The target is the ribosome maturation factor RimM from Eubacteriaceae.

Target sequence: MSEKDNLVIGKIVASHGIKGEVKVMPITDDMHRFDDLEEIIVNTDGVKKNLLITGIRYHKNMVLITFADIKDRNGADRLKDSLIEISREDAPPLPEGRYYIVDLVGIDVFEGDIKLGVLKDVLQTGAADIYIIDTPTKQLMLPATEENILDIDIEEGKMKVSIPEGLWDL

Starting minibinder sequence: QVFDPFGLTPEEMRELLRENSGSPARYEAATRLYMSARALRTGRLEDAEAVRGMTPEQMRALGDEILAELERELRQ

Predicted complex (target, then binder):
């Protein structure tokens, strides 16, 4: 299994109570993504385990999760700082115009007919996401706004962009 | 007038560095983003140029310095 295929959707930040519940900080724009999950991958320092979910509830901006085999605080404490992942196949379809980062990484980036490079990664920020584009000479950091991102065609593996004046010189 | 296409607050920049501290490549990218944004705000494009020549170790050290500075500023 390749890490390129998994989506990170949360991080376990603490145990909650004494019965094995964990507090999860969501790393997703849709907290209800957790509602449909029966099983998740818990990644603890690179060691991945599938855990069966027995309960999910929400508290403020956090998700509280219980697992079949984690029954006490000691068990929950061992999961602190673990990442919660799902496989790409388990990810729900996104609305038109929205994309999973795993689907974007590796596609070719064009301005007009000129290939600038390849999308390497996405930095998720409090403002617009930043697309990191590897070109032959430098790494471009392009805010993913409607003005800058003109078209994305995942099936063709192509993204069309418009580079704002001055950004290339950085 | 200074063009700043990134629009990140100090708090957002601190969180970006913190959230990516476990990923060397993303931590370096976040550090480069900070320096590019600073270069645009101050008009000192040489700050963005200087970062382009740094080794991964130099970039991570710079990121640590930036994060420490942001932590101090936001506490005050």
């Amino acid at each position: 299994m390749s890490e390129k295929d998994n989506l990170v959707i949360g991080k376990i930040v603490a145990s909650h109570g004494i019965k094995g519940e964990v507090k999860v900080m969501p790393i997703t724009d849709d907290m209800h993504r957790f509602d449909d999950l029966e099983e998740i991958i818990v990644n603890t320092d690179g060691v991945k385990k599938n855990l069966l979910i027995t309960g999910i509830r929400y508290h403020k901006n956090m998700v509280l999760i219980t697992f079949a085999d984690i029954k006490d605080r000691n068990g929950a404490d061992r999961l602190k700082d673990s990442l919660i992942e799902i496989s790409r196949e388990d990810a729900p379809p996104l609305p038109e115009g929205r994309y999973y980062i795993v689907d974007l990484v590796g596609i070719d980036v064009f301005e007009g007919d000129i290939k600038l490079g390849v999308l390497k990664d996405v930095l998720q920020t409090g403002a617009a996401d930043i697309y990191i584009i590897d070109t032959p000479t430098k790494q471009l950091m392009l805010p993913a706004t409607e003005e800058n991102i003109l078209d994305i065609d995942i099936e063709e593996g192509k993204m069309k962009v418009s580079i704002p004046e001055g950004l290339w010189d950085l | 007038q200074v063009f700043d296409p990134f629009g990140l607050t100090p708090e957002e920049m601190r969180e970006l560095l913190r959230e990516n501290s476990g990923s060397p490549a993303r931590y370096e990218a976040a550090t480069r983003l900070y320096m590019s944004a600073r270069a645009l705000r101050t008009g000192r494009l040489e700050d963005a140029e200087a970062v382009r020549g740094m080794t991964p170790e130099q970039m991570r050290a710079l990121g640590d310095e930036i994060l420490a500075e942001l932590e101090r500023e936001l506490r005050q």

All structures and outcomes described here were computed from a model, and none was verified by measurement.

The first design made the binder changes F3P, L16T and S36N. Phe3 had grazed the target's Glu165, Leu16 had rested against its Leu123 and Thr125, and Ser36 against its Leu170. Predicted affinity was about the same, and the starting sequence remained the baseline. Thr16 and Asn36 kept their predecessors' partners, while Pro3 made no lasting contact.

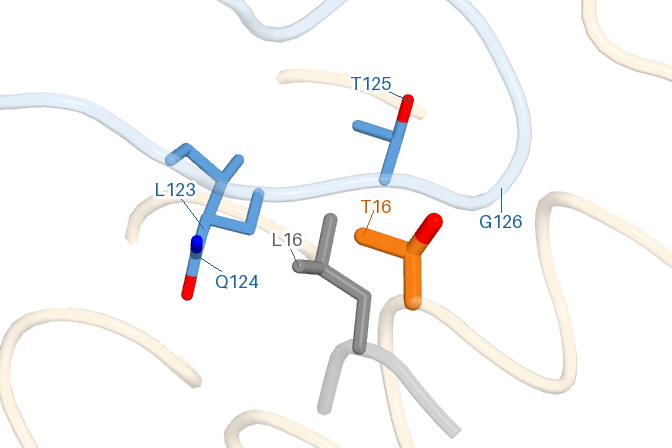
L16T beside target Leu123 and Thr125, with the old side chain gray, the new one orange and target residues blue. Dashes in these pictures mark polar contacts in a single prediction; the text counts only contacts that most of the models share.

The second design combined S36N with F6Y and E49R. Phe6, in a binder loop, had lain against target Met141, Pro143, Leu167 and Leu170, whereas Glu49 in helix 3 had no steady partner. The calculation favored this design, which became the baseline. Tyr6 exchanged target Leu170 for Ile130 and hydrogen-bonded to the Met141 backbone, while Arg49 reached Leu170 and bonded to the Asp169 backbone. Tyrosine plausibly suited this site by adding a polar anchor to an existing aromatic fit, although its share was not isolated.

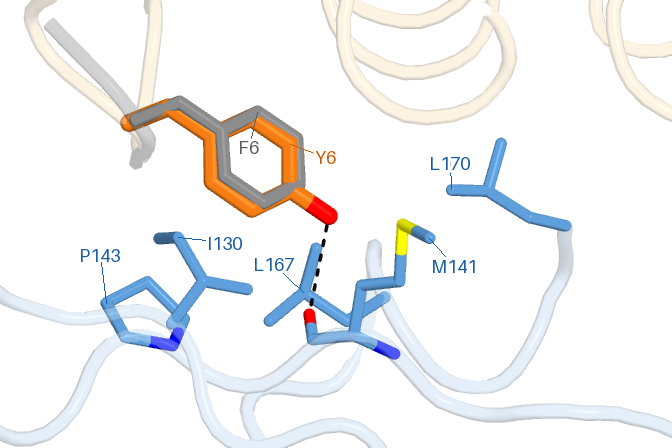
F6Y among target Ile130, Met141, Pro143, Leu167 and Leu170.

R49L alone then replaced the arginine that met target Asp169 and Leu170. Predicted affinity fell. Leu49 held neither contact, suggesting that arginine's reach and hydrogen bonding had been useful in this setting.

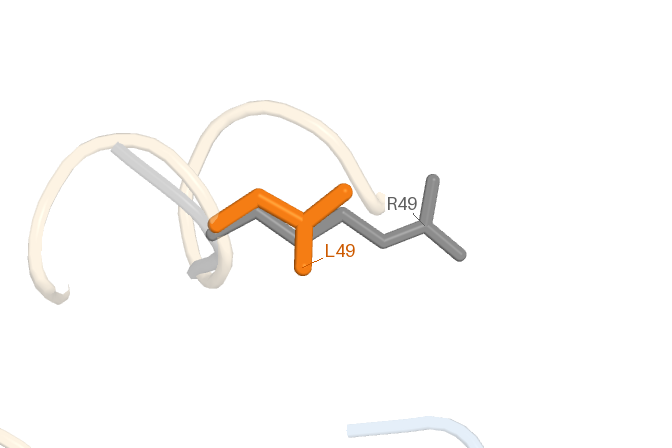
R49L, with the old binder laid onto the new pose.

P5K, R26Y and A29L came next. Pro5 had touched target Leu167; in helix 2, Arg26 had formed a salt bridge with target Asp121, and Ala29 had skimmed Leu123, Ile132 and Met141. Predicted binding hardly moved, and the baseline stayed. Lys5 bonded to the target's Glu165 backbone, Tyr26 hydrogen-bonded to Asp121, and Leu29 settled against Ile132 and Met141. These gains may have offset the lost salt bridge.

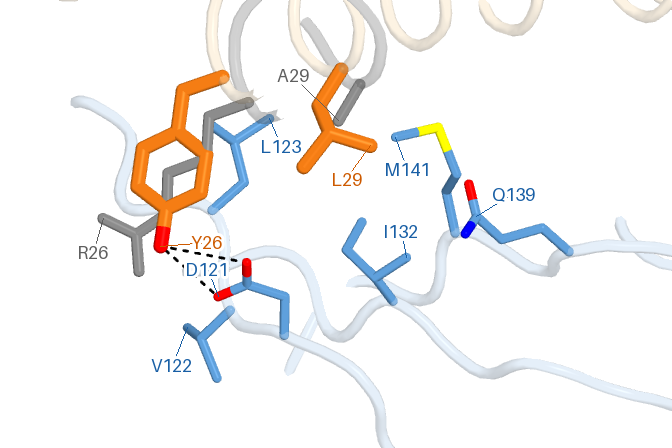
R26Y and A29L near target Asp121, Leu123, Ile132 and Met141.

Another design altered helix 2 with R26E, A30Y and N36L. Arg26 had engaged target Asp121 and Leu123, Ala30 had brushed Leu123, and Asn36 had met Leu170. It was a far poorer predicted binder. Although Tyr30 reached target Leu123 and the Gln124 backbone, and Leu36 added Met141, Glu26 lost contact and the hydrogen bonds from binder Arg32 and Arg49 disappeared. Repulsion between Glu26 and the target's Asp121 probably contributed.

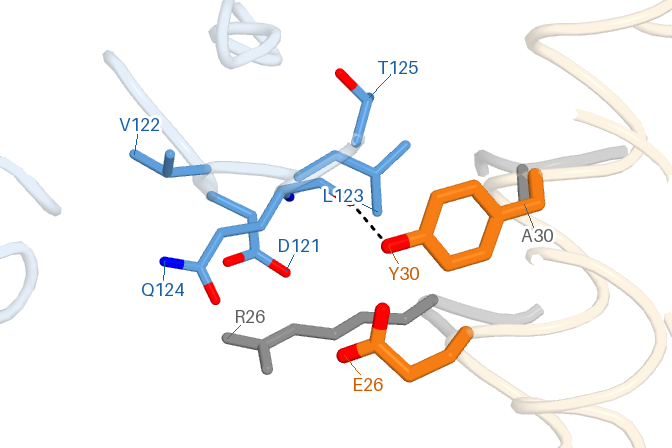
R26E and A30Y beside target Asp121, Leu123 and Gln124.

N20Y changed a helix 1 asparagine that had only lightly touched target Leu123. It was predicted to strengthen binding and joined the baseline. Tyr20 lay against Leu123 and hydrogen-bonded to the target's Gln124 backbone, while binder Leu16 gave up Leu123. The longer, aromatic side chain apparently served two purposes, covering a nonpolar surface and reaching an exposed backbone group.

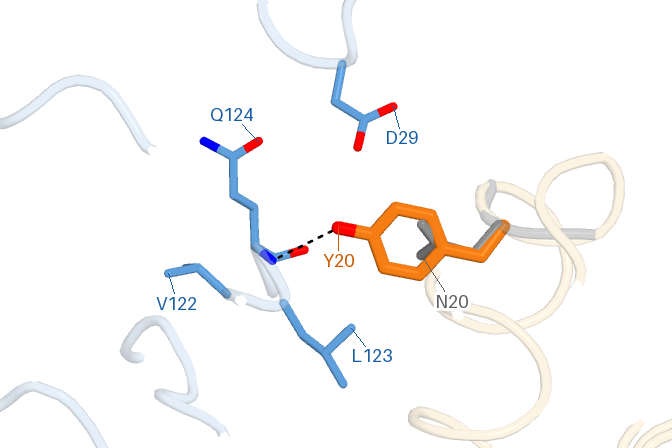
N20Y near target Leu123 and Gln124, with the old binder laid onto the new pose.

E12D shortened a helix 1 side chain that had rested on target Gly126. The calculation was indifferent, and the change was not kept. Asp12 scarcely reached Gly126, while binder Glu19 and Tyr20 picked up target Met62 and Met25, respectively, perhaps in compensation.

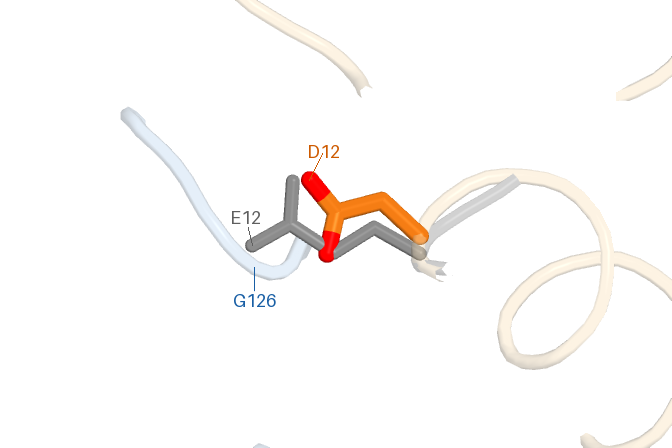
E12D near target Gly126, with the old binder laid onto the new pose.

R26L, L33I and L45P were tried together. Arg26 had paired with target Asp121, Leu33 in helix 2 had sat against Ile130 and Met141, and Leu45 in helix 3 against Asp169. The design was predicted to bind worse. Leu26 and Ile33 kept the same neighbors, but the salt bridge was gone and Pro45 left Asp169. The missing charge, or the poorer helix-forming tendency of proline and isoleucine, could have been responsible.

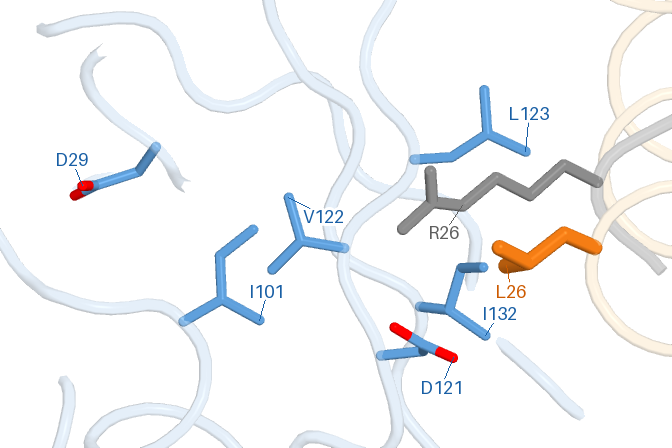
R26L near target Asp121, Leu123 and Ile132.

L33F alone enlarged the leucine facing target Ile130 and Met141. The calculation disfavored it. Phe33 added target Leu123, but binder Tyr6, Glu12 and Arg26 lost their respective contacts with Leu167, Gly126 and Leu123. The ring seemed to find room at the expense of the surrounding interface.

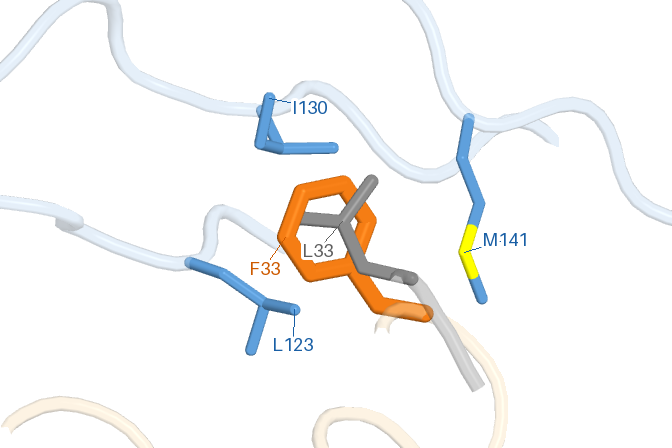
L33F among target Leu123, Ile130 and Met141.

Y6K, L40A and R52I followed. Tyr6 had occupied the target's patch around Met141, Leu40 had touched its Leu170, and Arg52 had bonded to the Leu170 backbone while lying near the similarly charged Lys138. Predicted affinity fell sharply. The model could not place this binder reliably, so no new contacts could be read; the removal of several nonpolar and backbone contacts at once was a plausible cause.

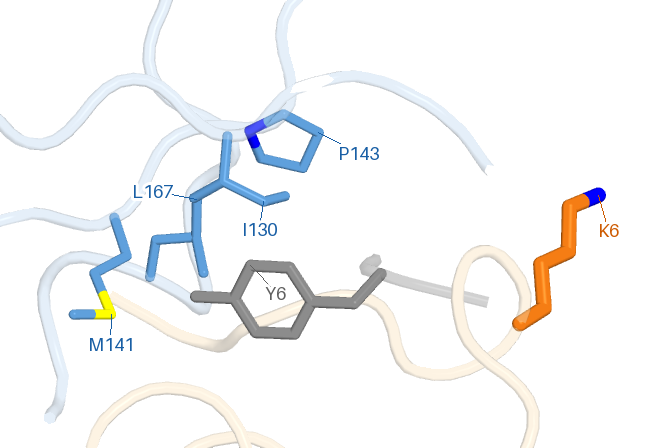
Y6K near target Ile130, Met141, Pro143 and Leu167, with the variant laid onto the earlier design's pose.

L16T returned, now with E19R and S21M. Leu16 had leaned on target Thr125, while Glu19 and Ser21 had no regular partners. Predicted affinity rose, and all three changes entered the baseline. Thr16 hydrogen-bonded to the Thr125 backbone, Arg19 lay along target Gln124, and Met21 stayed out of contact. Threonine had made no such bond in the first design, so its role may have depended on its new neighbors.

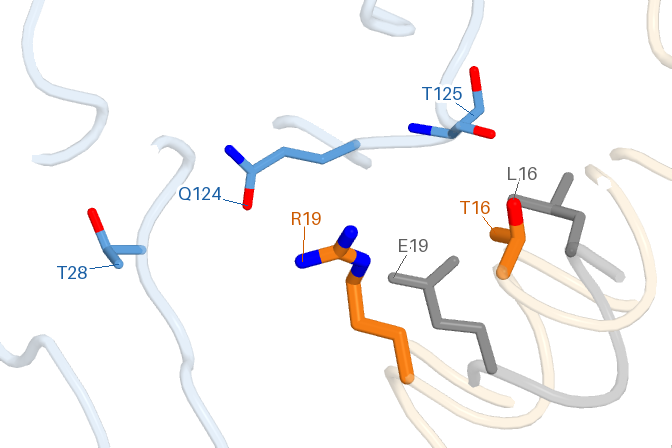
L16T and E19R near target Thr28, Gln124 and Thr125.

The next design carried P5A, L8I and L33I. Pro5 had grazed target Pro143 and Leu167, Leu8 had met Thr125, and Leu33 had covered Ile130 and Met141. It was a poorer predicted binder. The new residues retained those partners, and Ile33 added Leu123, but binder Phe3 lost target Pro164 and Gly166, and Leu45 lost Asp169. Small differences in shape may have unsettled the edges of the interface.

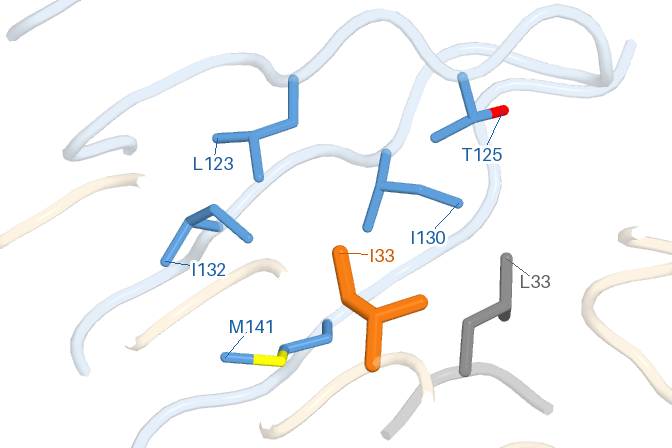
L33I among target Leu123, Ile130 and Met141.

L33N put a polar amide in place of the leucine against target Ile130 and Met141. This single change was predicted to weaken binding greatly. Asn33 kept only Met141. Together with the phenylalanine result, this suggested a site that needed both leucine's nonpolar character and roughly its size.

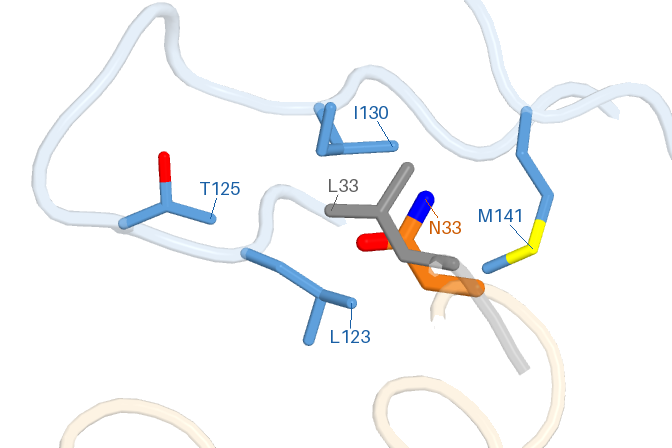
L33N near target Leu123, Thr125, Ile130 and Met141.

F3H, E15K and N36M were then combined. Phe3 had rested on target Pro164 and Gly166, Asn36 had touched Leu170, and Glu15 had no steady contact. Predicted affinity dropped. Met36 added target Met141, but His3 came away from the target, possibly because the smaller, more polar ring suited the proline surface less well.

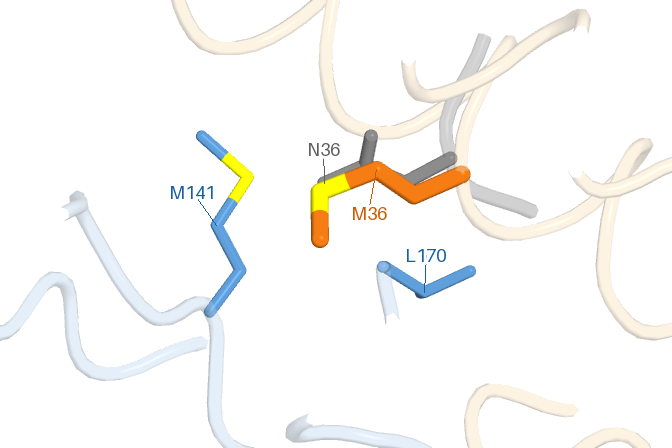
N36M beside target Met141 and Leu170.

Another design introduced E12Q, R32M and R49E. Glu12 had skimmed the target loop around Gly126, Arg32 had bonded to its Gln139 and touched Met141, and Arg49 had bonded to its Asp169 backbone. Predicted binding was essentially unchanged, and the baseline stood. Both arginine bonds vanished, but Met32 kept Met141, Gln12 bonded to the Gly126 backbone, and binder Arg52 no longer sat close to target Lys138. These adjustments may explain why losing Arg49 was tolerated here.

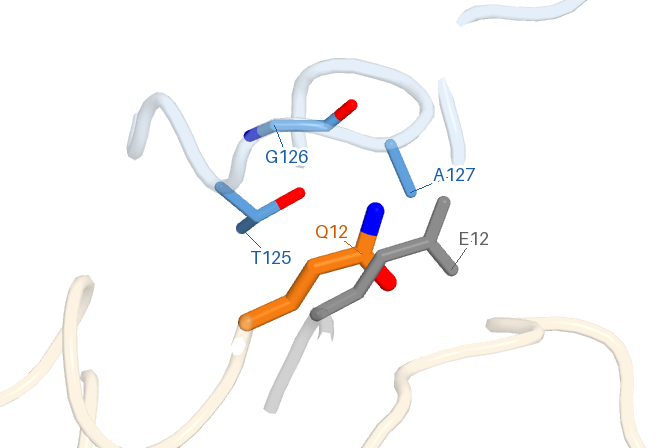
E12Q beside target Thr125, Gly126 and Ala127.

L8N, E15L and A30L replaced a loop leucine against target Thr125, an unengaged glutamate and an alanine just reaching target Leu123. The calculation strongly disfavored the combination. Asn8 hydrogen-bonded to both the side chain and backbone of Thr125, but neither new leucine gained a partner, and binder Phe3, Ala29 and Leu45 lost contacts. Stripping water from the asparagine may have been costly, though the contacts did not fully explain so large a fall.

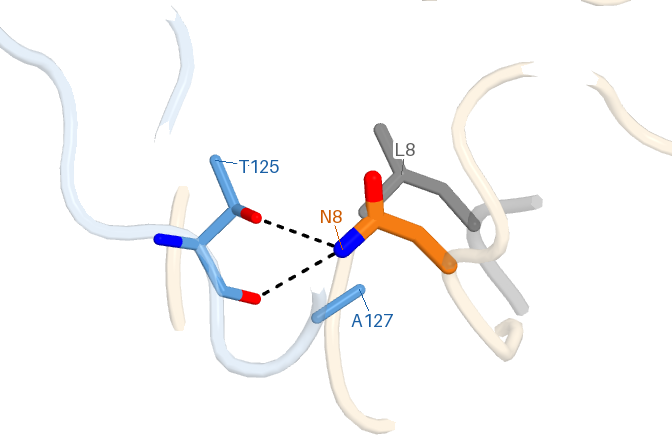
L8N beside target Thr125 and Ala127.

Y6R, E12I and R19L changed the tyrosine on the target's Met141 patch, the glutamate near its Gly126 and the arginine along its Gln124. The design was predicted to bind far worse. Arg6 lost the patch and the binder shifted, with Ile12 meeting target Asn61 and Thr125, and Leu19 meeting Met25 and Ile27. As with lysine, a charge at position 6 probably suited the nonpolar patch poorly, although neither change was tested alone.

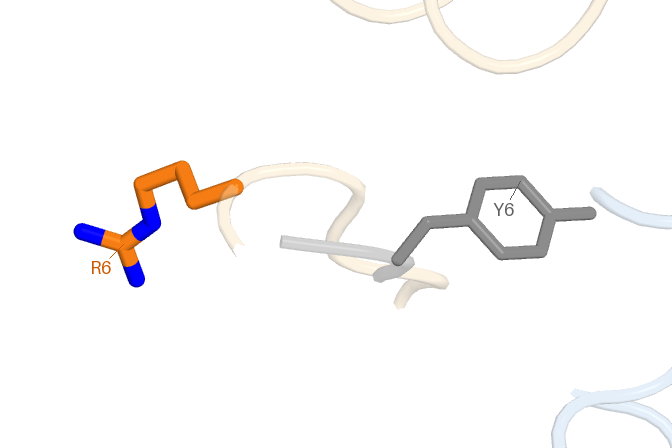
Y6R, with the old binder laid onto the new pose.

The best design overall carried F6Y, L16T, E19R, N20Y, S21M, S36N and E49R. It was a far better predicted binder than the starting sequence, and its interface was modelled with confidence.

Final sequence: QVFDPYGLTPEEMRETLRRYMGSPARYEAATRLYMNARALRTGRLEDARAVRGMTPEQMRALGDEILAELERELRQ

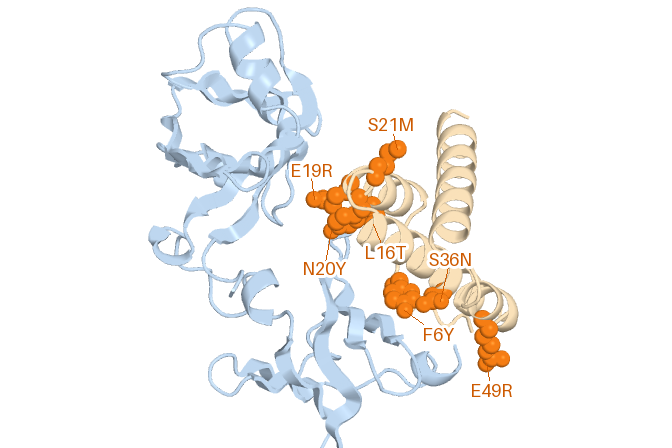
The final complex, with the target pale blue, the binder pale orange and side chains that differ from the start as orange spheres.

The predictions favored a binder that covered the target's nonpolar surface and hydrogen-bonded to the backbone beside it. Binder Tyr6 did both around target Met141, and Tyr20 did both at Leu123 and Gln124, while Leu33 supplied a medium-sized aliphatic group against Ile130 and Met141. Single changes supported Tyr20, Leu33 and Arg49, although the last could be replaced when other changes accompanied it. Evidence from combined changes pointed to Phe3 and Leu8 as nonpolar loop contacts, Thr16 and Arg19 along target Thr125 and Gln124, and a side chain at position 26 able to bond with target Asp121.

The calculation disfavored asparagine or phenylalanine at binder position 33, as well as designs bearing isoleucine there, a positive charge at 6, a negative charge at 26, or larger nonpolar or aromatic residues at 30 or 36. New local contacts often failed to raise predicted affinity when established ones were lost elsewhere.